Student: A phenylalanine sits in a loop at this site on the regulatory protein RecX from Bacteroidota, facing an 86-residue minibinder.

The target sequence is: MNYDIALNKAATFCASSEKCEQEVRDKLQKWGTGSSDTDKIIEHLITEGFIDEERYCNAFVKDKFRFNRWGKTKIAFMLRQKGISADVVNQAIDDCIDYDEYLSVLTELLAAKKRSIKTDDRRQLQAKLYNFAASRGFESSVAHEALKELSKNI

The starting binder is: SEKEEWLRKVENFIDRVEKTFLKRLERKGVSKGLQKKFKRRVKKLKKKTMKEERKYGMQEPLEDTLFKIFLKLKKILEDIEEEHNN

Predicted starting complex, target first:
């Protein structure tokens, strides 16, 4: 694929929805773009603002929290697997997730999960709810607070 | 509908490229007059494109449609940058 054609296709790919650098590199490799041209295209796309790591992270955090209802630890793990630094990931999470909303979402998830659990054993129920929260990426401290909120709404 | 989602994707794409190209024009010190001219040309292209896609869209993969639109937007950018440099 010609360099200019590959550059324009990569820019189109980036503008269709937010992309991280890794996604664009993978796409260029599939198009058969050589490693030297790939590096030049990535540098150009970053300079022009078609790739923006902070913008990507903000979009990812908002999407996964709002629509998939993931907790911060799962969101952070997935972003770090994409090669994004911990500082950028943590800043995006802090900027995009409000604590009161975070607590409210988990409280709702735990209420719904509680209805599906068959045990009357209070300790087993609580253990299952903590494990569920963890599996969704919520820290044990916020799970503790959410269980306290759930108990208030008898 | 599938058609409304397609149109939303096309419109959002045009808006994202416009914002990106405006930032490039700002970084290059392009005059506010030429930036306004760029915006007017994009608005005209956007109106024409949305009308065509509403009537004839979804006949090819979305990425091919977006690539054709990108090349049109890039041409507008290049014309503005040429005026700036001359």
């Amino acid at each position: 694929m010609n360099y200019d054609i590959a550059l324009n296709k990569a820019a189109t790919f980036c503008a269709s929805s937010e992309k991280c650098e890794q996604e664009v590199r993978d796409k260029l490799q599939k198009w058969g773009t050589g490693s030297s041209d790939t590096d030049k295209i990535i540098e150009h796309l970053i300079t022009e603002g078609f790739i923006d790591e902070e913008r990507y992270c903000n979009a990812f955090v908002k999407d996964k929290f709002r629509f998939n209802r993931w907790g911060k630890t799962k969101i952070a793990f997935m972003l770090r697997q994409k090669g994004i630094s911990a500082d950028v990931v943590n800043q995006a999470i802090d900027d995009c997730i409000d604590y009161d909303e975070y607590l409210s979402v988990l409280t709702e998830l735990l209420a719904a999960k509680k209805r599906s659990i068959k045990t009357d054993d209070r300790r087993q129920l609580q253990a299952k709810l903590y494990n569920f929260a963890a599996s969704r990426g919520f820290e044990s401290s916020v799970a503790h607070e959410a269980l306290k909120e759930l108990s208030k709404n008898i | 509908s599938e058609k409304e989602e397609w149109l939303r994707k096309v419109e959002n794409f045009i808006d994202r490229v416009e914002k990106t190209f405006l930032k490039r024009l700002e970084r290059k010190g392009v005059s506010k007059g030429l930036q306004k001219k760029f915006k007017r040309r994009v608005k005209k292209l956007k109106k024409k494109t949305m009308k065509e896609e509403r009537k004839y869209g979804m006949q090819e993969p979305l990425e091919d449609t977006l690539f054709k639109i990108f090349l049109k937007l890039k041409k507008i950018l290049e014309d503005i940058e040429e005026e700036h440099n001359n």

How do they meet?

Tutor: Every structure and binding outcome here is computed, not measured. That target residue, Phe50, touches binder Thr20, Phe21 and Phe70. The binder's first helix pairs Arg16 with target Glu18, and Arg24 and Arg27 with target Glu48. Its third helix lies along the target helix carrying Asn8, Lys9 and Thr12. Each trial mutates the parent sequence, meaning the best binder so far.

Student: What is the verdict on R16Q with K74Q: tighter, looser or the same?

Tutor: About the same, by prediction, so the parent sequence stays. Binder Arg16 loses its salt bridge to target Glu18, and binder Lys74 its hydrogen bond to target Asn8. Neither glutamine finds a lasting partner, and the binder sits differently. The contacts don't explain why this costs so little.

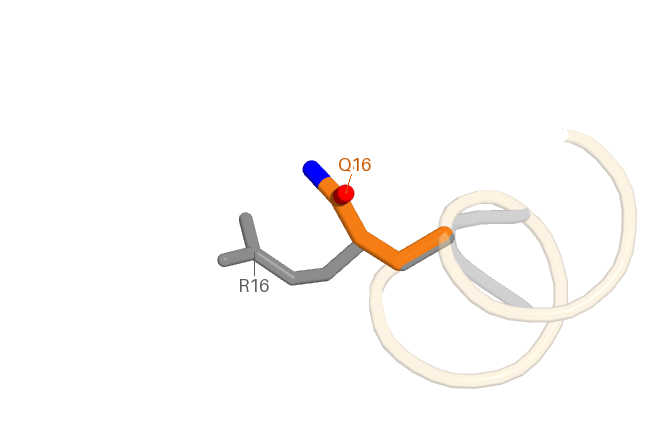
R16Q, with the old side chain gray and the new one orange; target residues, blue in close-ups, are too distant to be drawn here. In every panel, a dashed line is a polar contact in that particular model; the text counts only contacts that most of the models share.

Student: Would I regret ordering F13S with F67H?

Tutor: No, predicted binding improves greatly, and this becomes the parent sequence. Binder Phe13 lies against target Thr12, Ala15 and Ser16, whereas serine only grazes Ala15. Binder His67 keeps target Asn8 and Lys9 but loses Thr12. Removing a bulky ring may let the helices settle together, though neither mutation is tested alone.

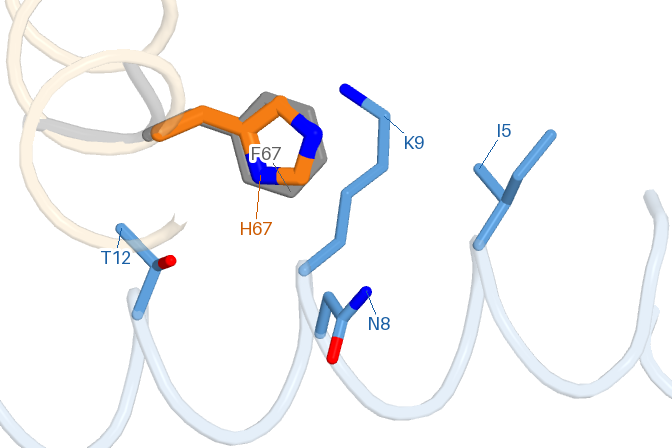
F67H beside target Ile5, Asn8, Lys9 and Thr12.

Student: After F21I, H67L and F70Y, how does the binder compare with the parent sequence?

Tutor: It is predicted to bind comparably, and nothing carries forward. Binder Ile21 loses hold of target Phe50, but binder Leu67 and Tyr70 keep their predecessors' partners, and binder Thr20 gains target Gly49. Tyrosine preserves the aromatic ring, which probably suits position 70.

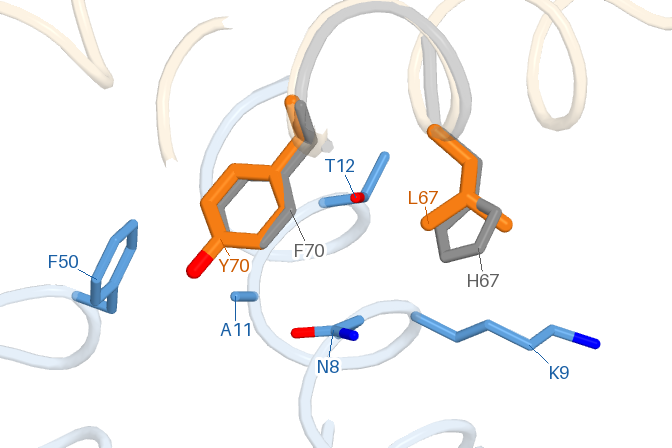
F70Y and H67L with target Asn8, Lys9, Ala11, Thr12 and Phe50.

Student: Which way does binding move with E26D and H67F?

Tutor: Sharply downward in the prediction. The binder relocates, with residue 67 leaving target Asn8 and Lys9 for a patch around target Thr73, Lys74 and Phe77. Binder residue 26 has no stable contact as either acid. The more hydrophobic ring may favor the other patch in this background.

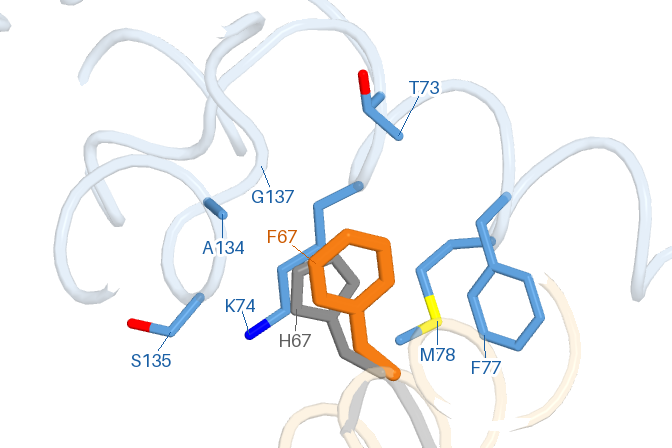
H67F with target Thr73, Lys74, Phe77 and their neighbors.

Student: Tighter, looser or the same for F70T with K74T?

Tutor: Much looser, as modelled, with no reliable placement of the binder. In the parent sequence, Phe70 spans target Asn8, Ala11 and Phe50, while binder Lys74 hydrogen-bonds to that asparagine. Threonines are probably too short for these jobs, and they are poorer helix formers.

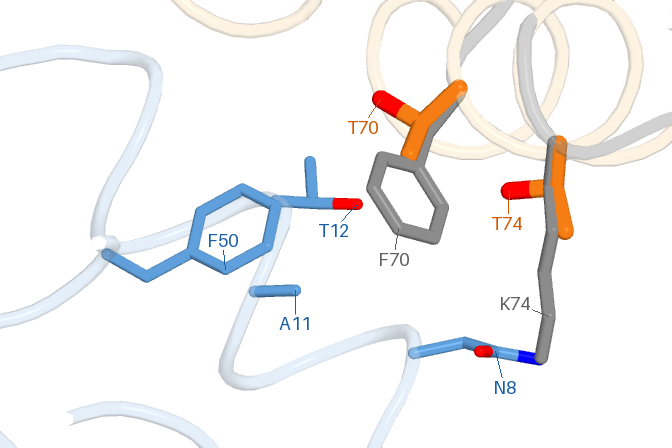
F70T and K74T near target Asn8, Ala11, Thr12 and Phe50.

Student: Is R16Y, R24K and F70Y an order I'd regret?

Tutor: Probably; predicted binding is far worse, and the arrangement becomes uncertain. Binder Arg16 normally hydrogen-bonds to the backbone of target Cys14 and Ala15 and pairs with Glu18, while binder Arg24 pairs with target Glu48. Since F70Y is tolerated in an earlier combination, the arginine replacements are the likelier cause.

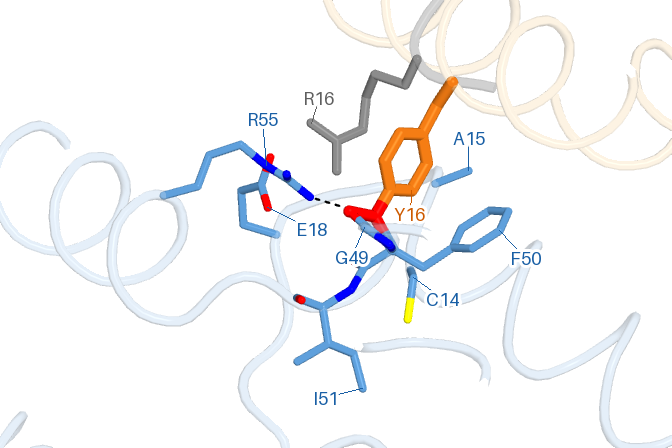
R16Y among target residues including Cys14, Ala15, Glu18 and Arg55.

Student: How does L66A with K74P compare with the parent sequence?

Tutor: It is expected to bind far worse, and no convincing complex emerges. Binder Leu66 only brushes target Thr12 and Ser16. Proline at 74 removes the hydrogen-bonding side chain facing target Asn8 and may also distort the third helix.

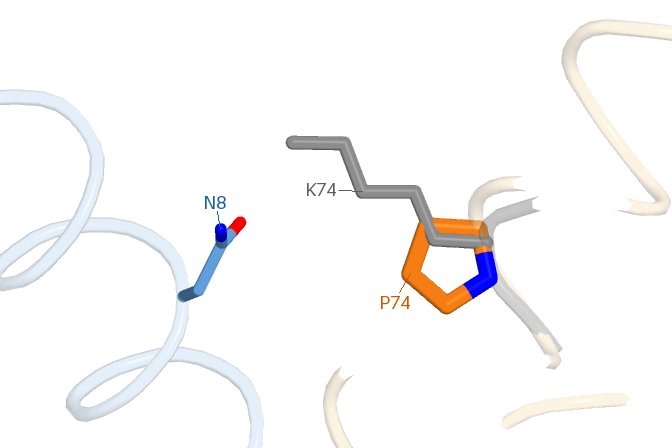
K74P beside target Asn8.

Student: What direction does binding take with F21M and R24Y?

Tutor: Steeply downward, by prediction, leaving the binder's position unresolved. The mutations remove a ring resting on target Phe50 and a salt bridge to target Glu48. Because an earlier variant manages without binder Phe21, I suspect the lost charge, though it isn't isolated.

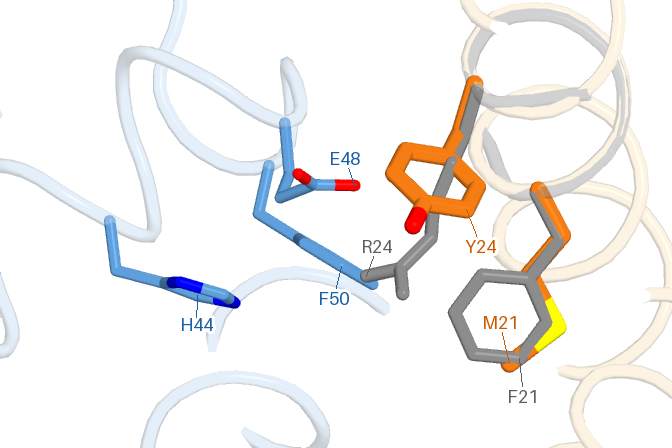
R24Y and F21M with target His44, Glu48 and Phe50.

Student: Your verdict on H67F, L71I and K74E?

Tutor: Much looser, as computed. All three binder positions touch target Asn8 in the parent sequence, and none does afterward. Binder Phe67 again moves to the patch around target Phe77, binder Ile71 skims target Ala134, and binder Glu74 has no regular partner.

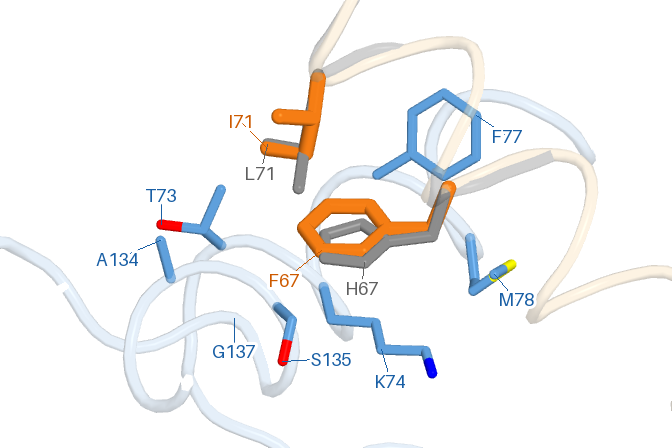
H67F and L71I with target residues including Thr73, Lys74, Phe77 and Ala134.

Student: Would I regret ordering T20I, E26D and H67F?

Tutor: No, predicted binding improves, and all three enter the parent sequence. Binder Ile20 rests against target Gly49 as well as Phe50, and binder Phe67 stays on target Asn8 and Lys9. E26D with H67F fares badly without T20I, so isoleucine makes the difference. Replacing threonine's hydroxyl with hydrocarbon plausibly anchors the binder on this nonpolar loop.

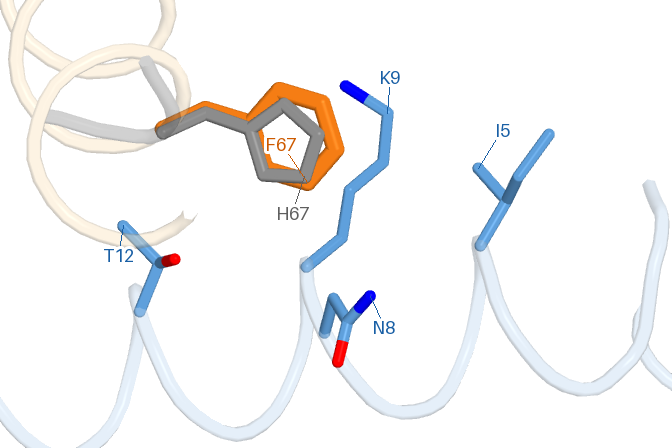
H67F beside target Ile5, Asn8, Lys9 and Thr12.

Student: Following E63D, F70L and L71V, how does it compare with this new parent sequence?

Tutor: It is predicted to bind far worse. Binder Leu70 keeps target Ala11 and Phe50 and adds Thr12, but both it and binder Val71 lose target Asn8. Binder Asp63 remains peripheral, while binder Arg27 trades its salt bridge to target Glu48 for a hydrogen bond to the backbone of target Thr47. The smaller side chains may cover the target helix too thinly.

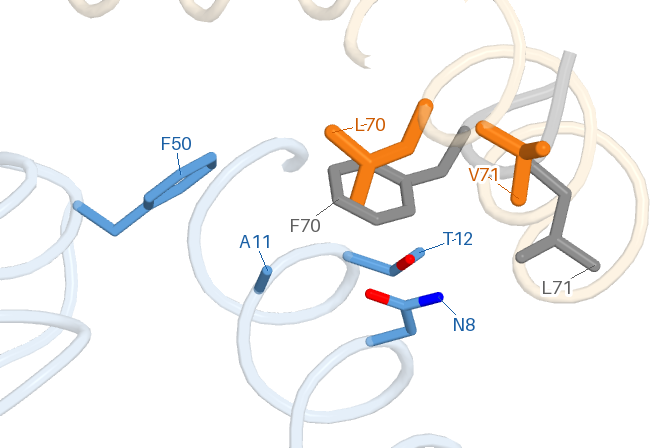
F70L and L71V with target Asn8, Ala11, Thr12 and Phe50.

Student: Which way for D15E, I20N and V30I?

Tutor: Far downward, in the model. The binder shifts, and its Asn20 only grazes target Arg80, away from Gly49 and Phe50. Binder positions 15 and 30 make no lasting contact before or after, so the polar residue at 20 is the main suspect.

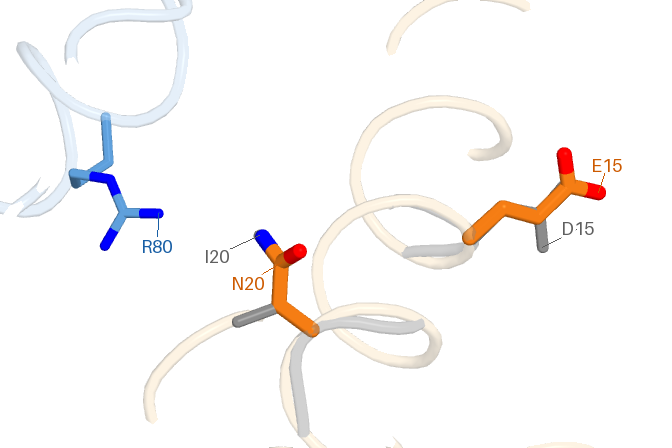
I20N and D15E with target Arg80.

Student: Tighter, looser or the same with R16Y, E63Q and K74E?

Tutor: Much looser is the prediction, with no dependable binding geometry. Binder Glu63 has only marginal contacts, but Arg16 and Lys74 supply the binder's polar links to target Glu18 and Asn8. Tyrosine cannot form that salt bridge, and glutamate cannot donate lysine's hydrogen bond, which may explain the loss.

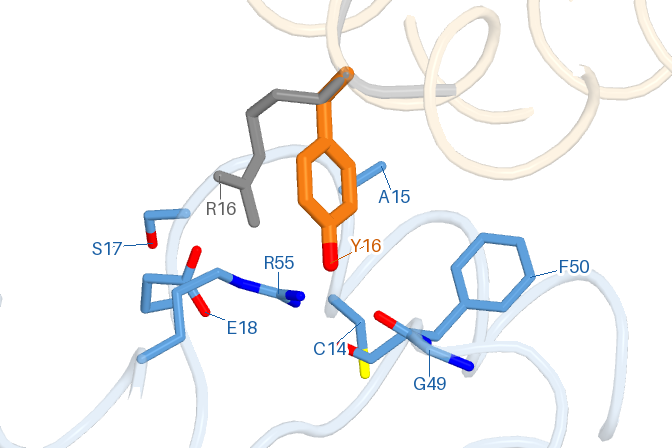
R16Y near target residues including Cys14, Ala15, Ser17 and Glu18.

Student: Is F67L with L71E something I'd regret ordering?

Tutor: Not really; predicted binding is about unchanged, and the parent sequence stays. Binder Leu67 holds target Asn8 and Lys9 and adds Thr12, while binder Glu71 has only a glancing contact with Asn8. Apparently position 67 needs no ring, and 71 has some latitude.

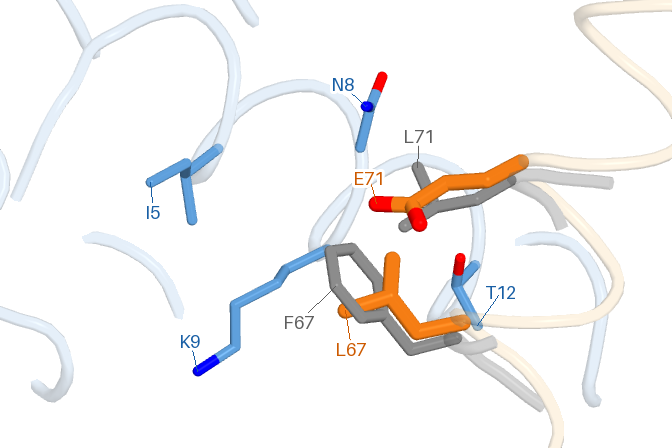
F67L and L71E beside target Ile5, Asn8, Lys9 and Thr12.

Student: How do N12L, R16I and L66V compare with the parent sequence?

Tutor: The variant is expected to bind far worse and cannot be placed reliably. Binder Asn12 and Leu66 merely skirt the target around Ser16. The larger loss is probably at binder position 16, where isoleucine offers neither a charge for target Glu18 nor side-chain hydrogen bonds for the nearby backbone.

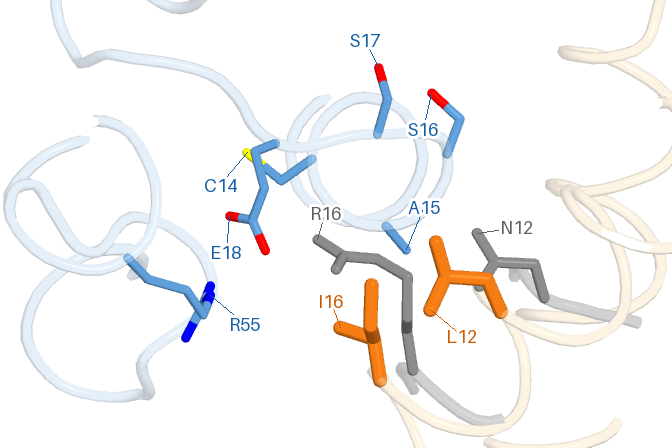
R16I and N12L with target Cys14 through Glu18, and Arg55.

Student: What is the direction for I20P with G33S?

Tutor: Strongly downward, by prediction, without a well-defined complex. Proline replaces the isoleucine covering target Gly49 and Phe50 and likely disrupts the first helix. Binder Gly33, in the second helix, has no consistent target contact to lose.

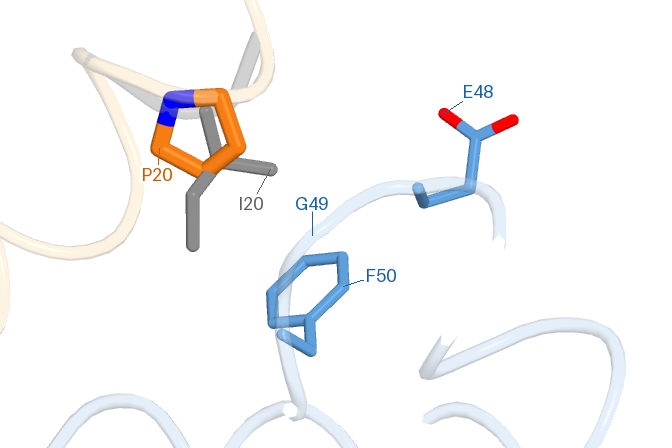
I20P beside target Glu48, Gly49 and Phe50.

Student: And the verdict on I20Q with F70M?

Tutor: Much looser, as modelled. Both original side chains touch target Phe50. Afterward the binder lies elsewhere, its Met70 against target Phe77 and its Gln20 just reaching target Arg80. A polar amide and a flexible thioether may grip the original site poorly.

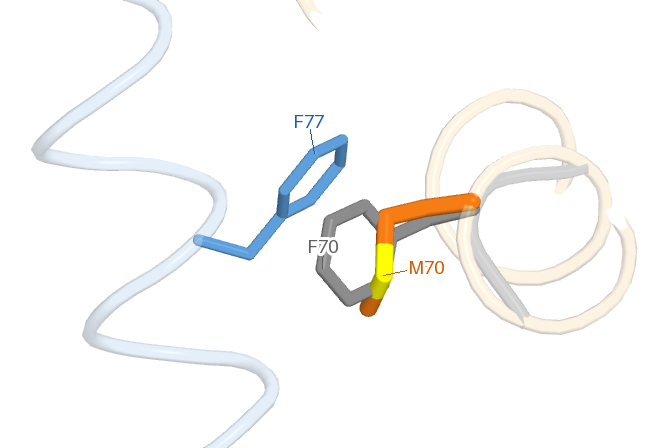
F70M with target Phe77.

Student: Would I regret R16K with F70R?

Tutor: Probably; computed binding is far worse, with no trustworthy placement. Lysine keeps the charge at binder position 16 but lacks arginine's broad hydrogen-bonding head. Arginine at 70 puts a charge where a ring meets nonpolar target Ala11 and Phe50. Either could be responsible.

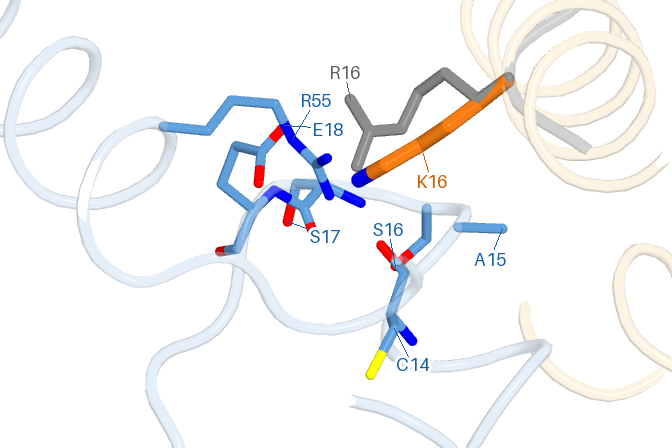
R16K with target Cys14 through Glu18, and Arg55.

Student: After V17F, E63D and K74R, how does the binder compare?

Tutor: It is predicted to bind far worse than the parent sequence, and its position is unclear. Binder Val17 only brushes target Ala15, so phenylalanine may crowd that spot. Binder Glu63 scarcely reaches target Thr12 and Lys27, and arginine at 74 could still donate a hydrogen bond. The contacts don't settle the cause.

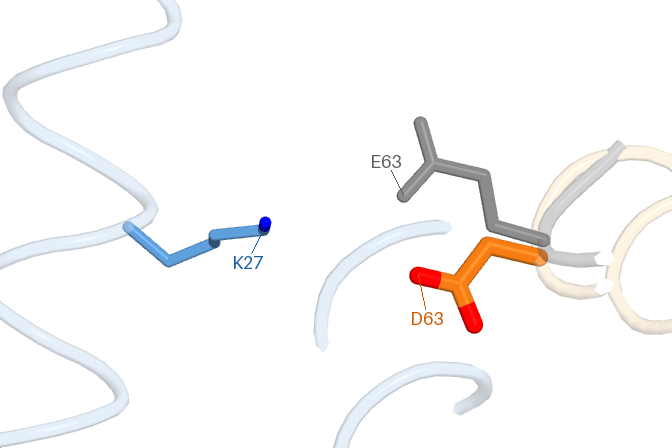
E63D beside target Lys27.

Student: Which design comes out best overall?

Tutor: The one carrying F13S, T20I and E26D, with position 67 back to phenylalanine. It is predicted to bind far better than the start, with a confidently modelled interface.

Its sequence is: SEKEEWLRKVENSIDRVEKIFLKRLDRKGVSKGLQKKFKRRVKKLKKKTMKEERKYGMQEPLEDTLFKIFLKLKKILEDIEEEHNN

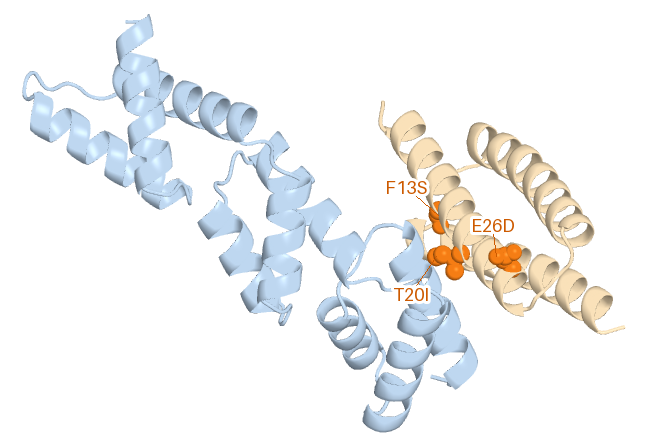
The whole final complex, with the target pale blue, the binder pale orange and side chains that differ from the start as orange spheres.

Student: So what does this target want from a binder?

Tutor: The predictions favor hydrophobic cover for target Phe50, supplied by binder Ile20, an aromatic ring at 70 and the seemingly more dispensable Phe21. Around that, they favor binder Arg16 for target Glu18 and the neighboring backbone, binder Arg24 and Arg27 for target Glu48, and binder Lys74 for target Asn8. Small serine appears to suit binder position 13, while 67 accepts histidine, leucine or phenylalanine, depending on the accompanying mutations.

They disfavor prolines in the contacting helices, amides at 20, nonaromatic residues at 70 and replacements for Arg16 or Lys74, although the double glutamine variant holds level in another arrangement. Since the mutations come in groups, most of these preferences remain inferences.